Mutational analysis of a minibinder against a TRAM domain-containing protein

A protein surface built from strands and loops poses a mixed chemical problem: a binder must cover its hydrophobic side chains while satisfying the backbone groups and charges that lie among them. The target here is a TRAM domain-containing protein from Alphaproteobacteria, possibly a single domain of it, and the binder has 65 residues. All structures and binding outcomes below are computed predictions, not measurements.

Target sequence: MTDPFAQFSDTPTAPALKCFEITPDDGAELALITKAIYVGEAGDVVLRSAEGDADVTFRNVPEGYILDVRVLAVRDTGTTAGSLVGLA

Starting binder sequence: MSKREQLEKYLERFQRIFEELIKEATKNSKDPTIDMVEFEKENGPEIRKENKKMSKLIREILKES

Structure prediction before any mutation:
Amino acid sequence: MTDPFAQFSDTPTAPALKCFEITPDDGAELALITKAIYVGEAGDVVLRSAEGDADVTFRNVPEGYILDVRVLAVRDTGTTAGSLVGLA
Amino acid sequence: MSKREQLEKYLERFQRIFEELIKEATKNSKDPTIDMVEFEKENGPEIRKENKKMSKLIREILKES
């Protein structure tokens, strides 16, 4: 039986870009380091990137924006944006 | 080119800009903040135009899931 994601890729050795829901959490890291995150509902995002040594607040992120950041964690405190999706 | 491949090419194209933005923000502040309104004033039309295209693609991918 065909996997729905297999319909988007015919090459079994080329991994497809994964999309997964992000729940902001002050204490936990994401299960995967992202290539980017999608911000479905506008607001602020507090995150830790793989490249940084401190959390950074992105203010006023527009609805539907893609932050092209390798993200290790998204904090709950300070994050007002919603419908966050990791792209890995 | 598939929607996912288009997204990957976009992400590779602009990744360095955000990496540098984060490095500058964390270098000079104990509470680093990047204001996207100010970022778009300085960098805006090209990045925003491409970001809108990719936003549409990801919304289509999410609906298909």

The binder has three helices and a short strand, which pairs with the target backbone at Thr57 and Arg59. Each trial mutates the current lead, meaning the best binder so far, and is compared with it. Mutations carry forward only when the variant becomes the current lead.

In trial 1, phenylalanine in place of Leu7 seems inconsequential for predicted binding. Both side chains rest against target Leu17 from the first helix, so the ring apparently adds little. Binder Gln15 also exchanges a hydrogen bond to target Asp68 for one to the backbone of target Lys35. The starting design remains the current lead.

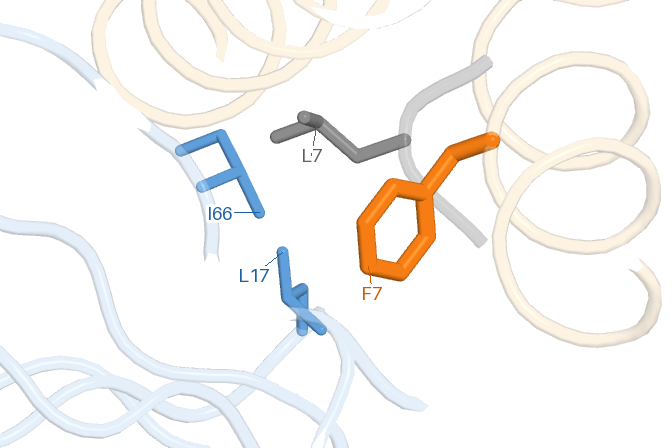
Phenylalanine (orange) in place of Leu7 (gray), with target Leu17 and Ile66 (blue). These views use one predicted model apiece and draw its polar contacts as dashes; a bond that most other predictions lack is treated as absent in the text.

In trial 2, the variant with histidine in place of Arg59 is predicted to recognize the target about as well as the current lead. Either residue lies against target Tyr38 from the third helix, which suggests that this contact does not need arginine's charge.

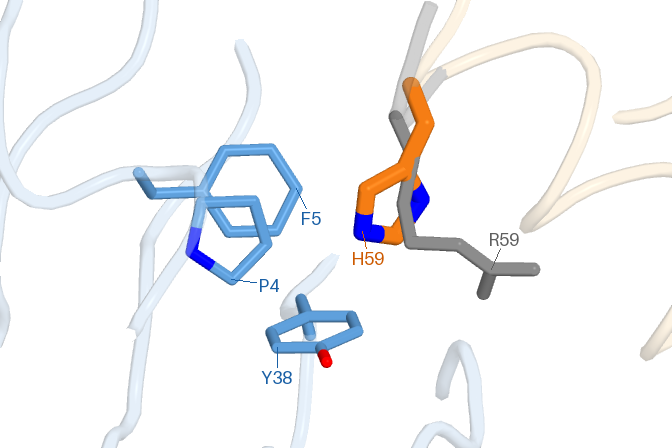
Histidine in place of Arg59, with the old binder overlaid on the new pose, near target Pro4, Phe5 and Tyr38.

In trial 3, glycine in place of Ser2 and leucine in place of Glu64 seem to leave predicted affinity intact. These positions lie near opposite ends of the binder chain, and neither keeps a consistent contact with the target before or after mutation.

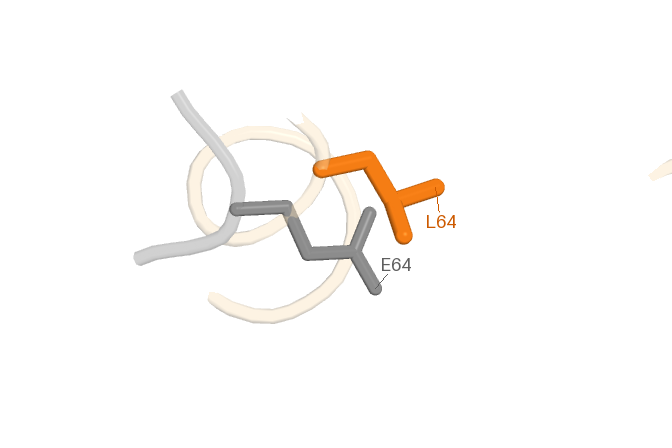
Leucine in place of Glu64, with the old binder overlaid on the new pose and no target residue near enough to draw.

In trial 4, proline in place of Arg4 appears to make little difference to modelled binding. Arginine forms a hydrogen bond to the backbone of target Leu17, whereas proline only grazes that residue. The bond seems dispensable, and proline is often tolerated this close to the start of a helix.

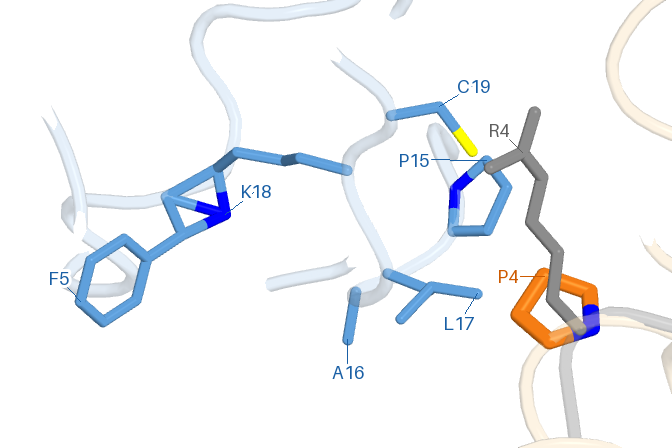
Proline in place of Arg4, with target Phe5 and the stretch from Pro15 to Cys19.

In trial 5, with valine in place of Leu11 and asparagine in place of Val37, predicted recognition improves, and the variant becomes the current lead. In the first helix, Leu11 sits against target Ala36 and Asp68, while the shorter valine only brushes Asp68. Binder Gln15 and Met54 now settle against Asp68, and Gln15 trades its backbone hydrogen bond with that residue for one to the backbone of target Lys35. Position 37, in the second helix, contacts target Asn60 as before. The smaller valine may give its neighbors room, but this trial cannot separate the two mutations.

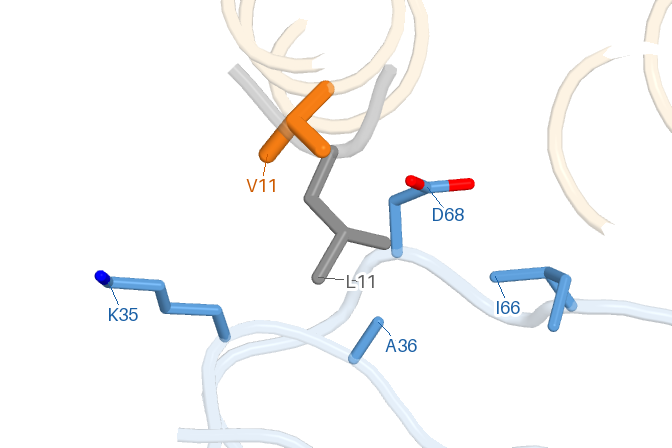
Valine in place of Leu11, with target Lys35, Ala36, Ile66 and Asp68.

In trial 6, leucine in place of Val11 and phenylalanine in place of Ile47 seem to diminish predicted affinity sharply. Leucine again presses on target Asp68, binder Gln15 and Met54 lose their packing there, and Gln15 reverts to its earlier hydrogen bond. Position 47, in the third helix, only skims target Tyr65 with either side chain. The reversal fits crowding by leucine, although the new ring could also disturb the binder's fold.

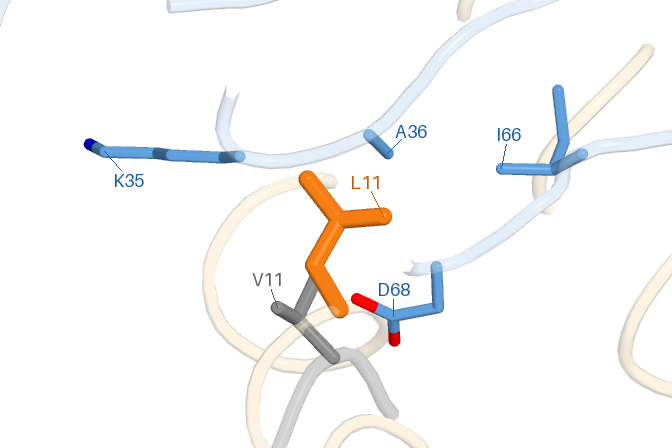
Leucine in place of Val11, with target Lys35, Ala36, Ile66 and Asp68.

In trial 7, glutamine in place of Ser65 seems highly favorable to predicted binding, and the variant becomes the current lead. Serine, at the binder's C-terminus, has no lasting contact with the target. Glutamine lies against target Ala16 and Leu17 and forms a hydrogen bond to the Leu17 backbone. Its greater reach and terminal amide probably let it fasten the end of the binder to this target loop.

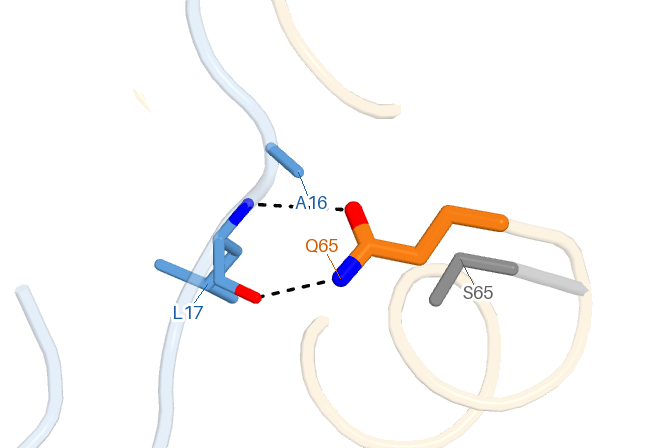
Glutamine in place of Ser65, with target Ala16 and Leu17.

In trial 8, with tyrosine in place of Asn51 and glutamate in place of Gln65, computed recognition is far poorer than in the current lead. Tyrosine, in the third helix, keeps asparagine's contacts with target Tyr65 and Ile66 but loses the hydrogen bond to the Ile66 backbone. Glutamate lets go of target Leu17 and scarcely reaches Ala16. Each mutation removes an amide that can donate a hydrogen bond to the target backbone, so either could be responsible.

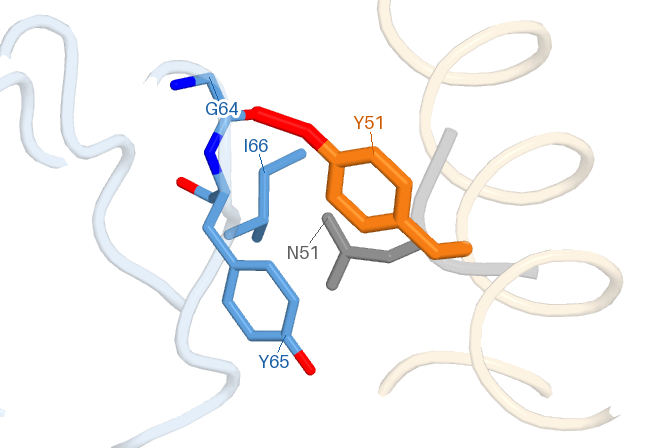
Tyrosine in place of Asn51, with target Gly64, Tyr65 and Ile66.

In trial 9, arginine in place of Gln15 seems to diminish predicted affinity. This first-helix position retains its contact with target Arg70 but loses both the hydrogen bond to the Lys35 backbone and the packing against Asp68. No salt bridge to Asp68 appears in return. A neutral amide probably fits better than a long cation beside the target's positively charged Lys35 and Arg70.

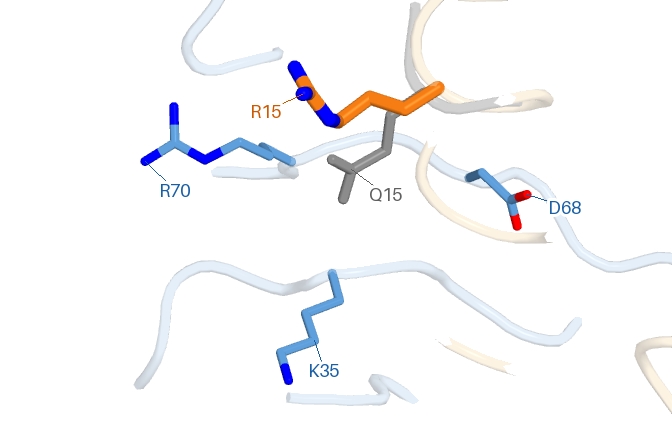
Arginine in place of Gln15, with target Lys35, Asp68 and Arg70.

In trial 10, valine in place of Asn51 appears strongly unfavorable to modelled binding. Valine still meets target Tyr65, but both the packing against target Ile66 and the hydrogen bond to its backbone disappear. A nonpolar side chain cannot supply that bond, which likely explains the loss. New contacts from the first helix, including binder Tyr10 against target Ile66, do not compensate.

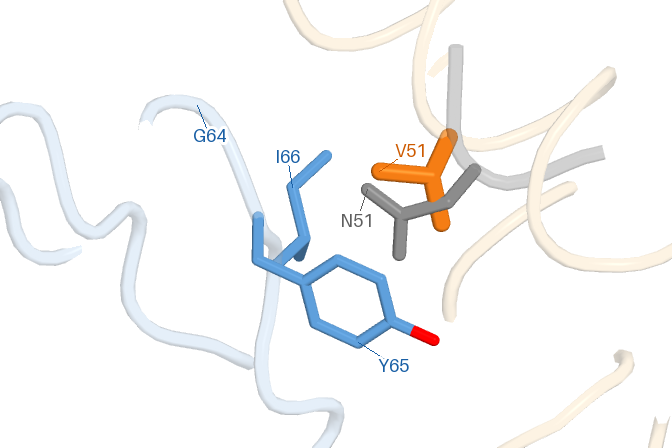
Valine in place of Asn51, with target Gly64, Tyr65 and Ile66.

In trial 11, with tyrosine in place of Asn51 as the only mutation, predicted recognition is far poorer than in the current lead. Contact with target Tyr65 and Ile66 survives, but the backbone hydrogen bond does not. Binder Arg48 also parts from target Pro62 and Tyr65, and binder Ser55 from Ile66, perhaps because of the ring's bulk. The missing bond is common to valine and tyrosine and is the simplest explanation for both. This mutation could account for trial 8 by itself, leaving the effect of binder Glu65 unresolved.

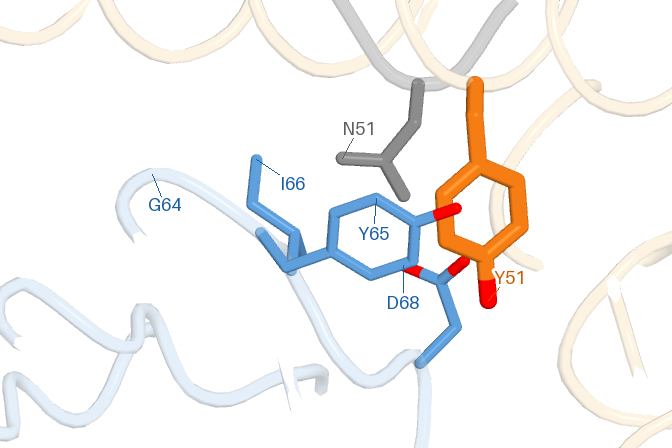
Tyrosine in place of Asn51, with target Gly64, Tyr65, Ile66 and Asp68.

In trial 12, leucine in place of Val11 and arginine in place of Gln15 seem to reduce computed affinity greatly. Leucine moves against target Asp68, and binder Met54 again loses its contact there. Arginine stays beside target Arg70 and makes a backbone hydrogen bond with Asp68, but lacks glutamine's bond to target Lys35. The loss exceeds that from arginine alone, suggesting that leucine carries a cost of its own.

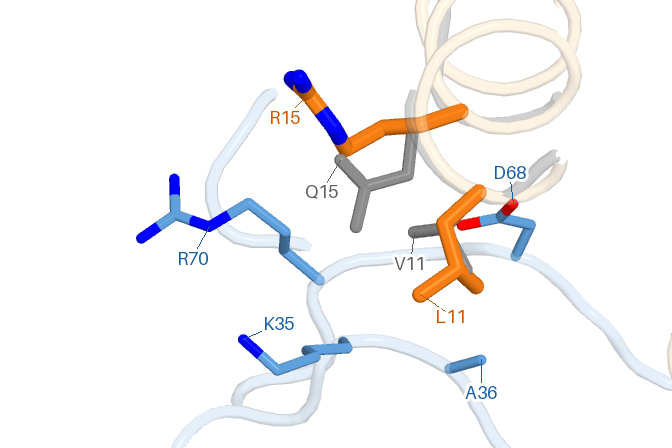
Arginine in place of Gln15 and leucine in place of Val11, with target Lys35, Ala36, Asp68 and Arg70.

In trial 13, glutamate in place of Phe39 seems very unfavorable to predicted binding. Phenylalanine, in the second helix, has only marginal contact with target Tyr65, and glutamate has no stable contact, so direct interactions explain little. The ring may instead support the binder's hydrophobic core, where a charge would be costly. Consistent with this, binder Phe18 loses its contact with target Phe58.

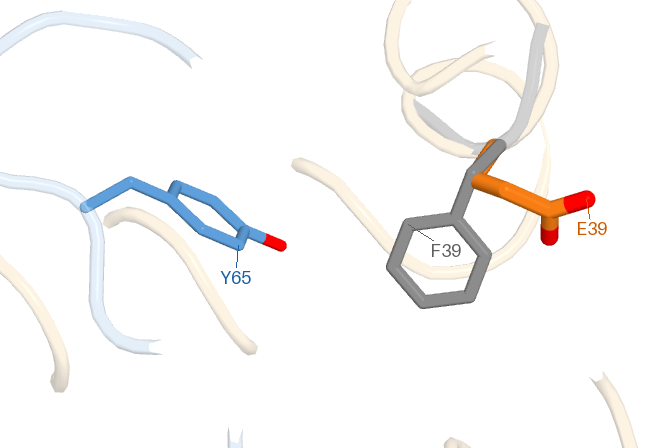
Glutamate in place of Phe39, with target Tyr65.

In trial 14, the variant with glutamine in place of Glu19 and glutamate in place of Asp35 is expected to recognize the target far less well than the current lead. Glutamine removes a like-charge pairing between the first helix and target Glu51, along with most of that contact. On the binder strand, glutamate replaces a hydrogen bond to target Asn60 with a salt bridge to target Arg59. Both changes look electrostatically helpful, so the lost bond or lost packing, including binder Phe14 against target Asp68, may matter more. Neither mutation can be singled out.

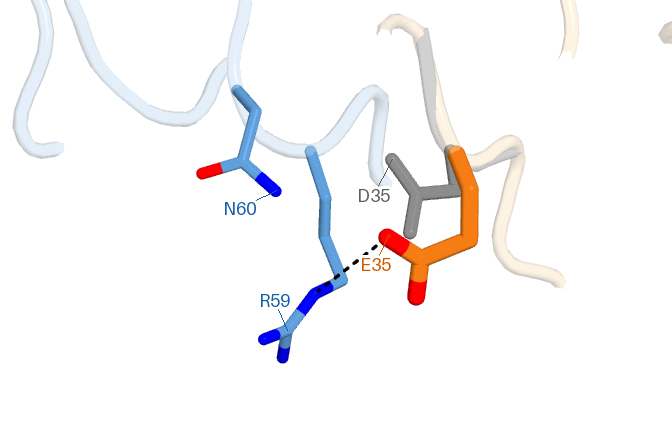
Glutamate in place of Asp35, with target Arg59 and Asn60.

In trial 15, alanine in place of Asn37 seems to leave predicted affinity intact, and the current lead keeps asparagine. Alanine makes only light contact with target Arg59 and Asn60. Binder Met36 loses its packing against both, while binder Asp35 gains a salt bridge to target Arg59. Asparagine thus appears unnecessary, which points indirectly to Val11 as the useful mutation in trial 5.

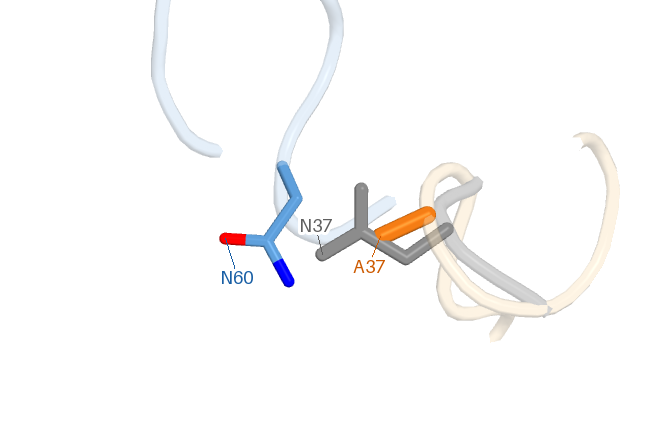
Alanine in place of Asn37, with target Asn60.

In trial 16, phenylalanine in place of Leu62 appears inconsequential for computed binding. Leucine, late in the third helix, contacts target Leu17, and the ring extends this to target Lys18, Cys19 and Leu87. The contacts do not explain why the wider coverage brings no gain.

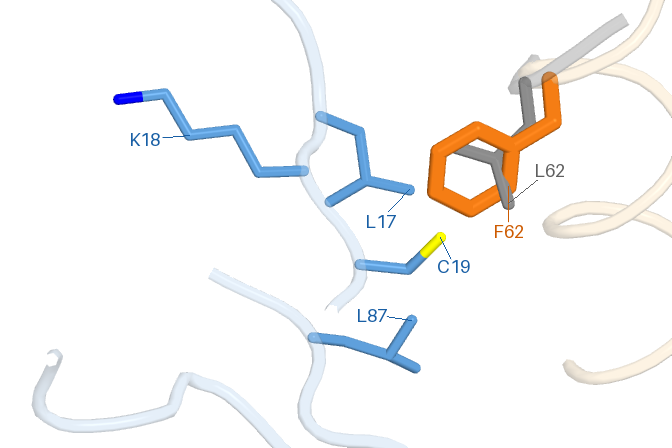
Phenylalanine in place of Leu62, with target Leu17, Lys18, Cys19 and Leu87.

In trial 17, with leucine in place of Phe18 and isoleucine in place of Leu62, predicted recognition is far poorer than in the current lead. From the first helix, Phe18 covers target Phe58, Leu67, Asp68 and Val69, and leucine keeps all of these except Phe58. Position 62 shifts from target Leu17 to Val85. Losing the contact between aromatic rings is a plausible cause, as it also accompanies the decline in trial 13, but isoleucine may contribute.

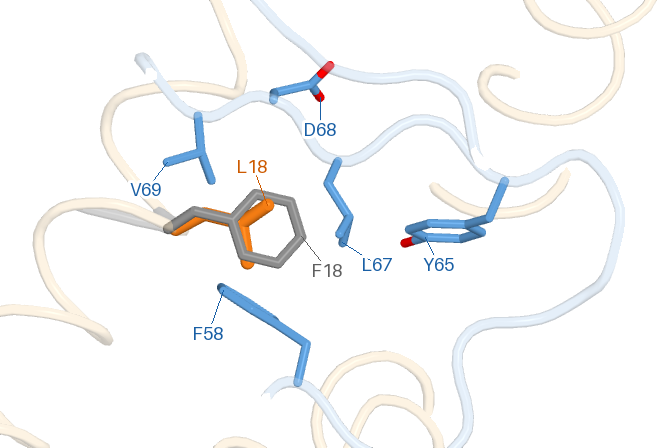
Leucine in place of Phe18, with target Phe58, Tyr65, Leu67, Asp68 and Val69.

The best design overall comes from trial 7 and carries valine in place of Leu11, asparagine in place of Val37 and glutamine in place of Ser65. It is predicted to bind far better than the starting design, and its interface is modelled with confidence.

Final binder sequence: MSKREQLEKYVERFQRIFEELIKEATKNSKDPTIDMNEFEKENGPEIRKENKKMSKLIREILKEQ

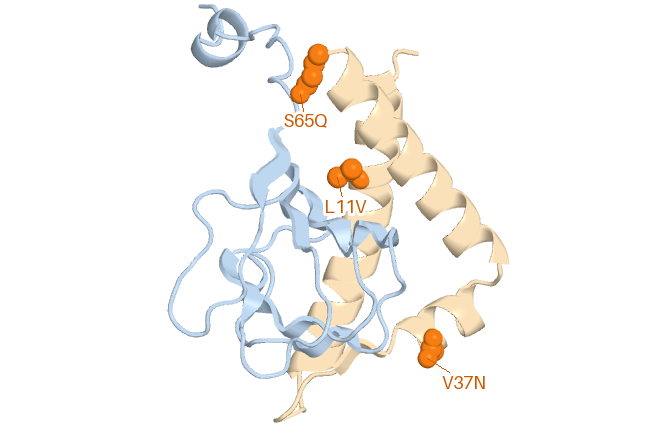
The final complex, with the target in pale blue, the binder in pale orange and the side chains that differ from the start as orange spheres.

The predictions favor a binder that offers neutral amides to the target's exposed backbone: Gln15 to target Lys35, Asn51 to target Ile66 and Gln65 to target Leu17. Alongside these, hydrophobic binder residues Phe18, Ile22, Ile34 and Met36 gather around target Phe58, and binder residues 32 to 36 pair with the target strand, although most of that arrangement is not varied here. A small side chain such as valine is preferred at binder position 11, and phenylalanine is best retained at 18 and 39. Binder positions 2, 4, 7, 37, 59 and 64 tolerate the substitutions tried, and 62 accepts phenylalanine without benefit.

The predictions argue against valine or tyrosine at binder position 51, arginine at 15, glutamate at 39 and probably leucine at 11. They also disfavor the paired mutations tried at 19 and 35 and at 18 and 62. On this target, a well-placed hydrogen bond to the backbone appears to do more for predicted binding than added bulk or a new salt bridge.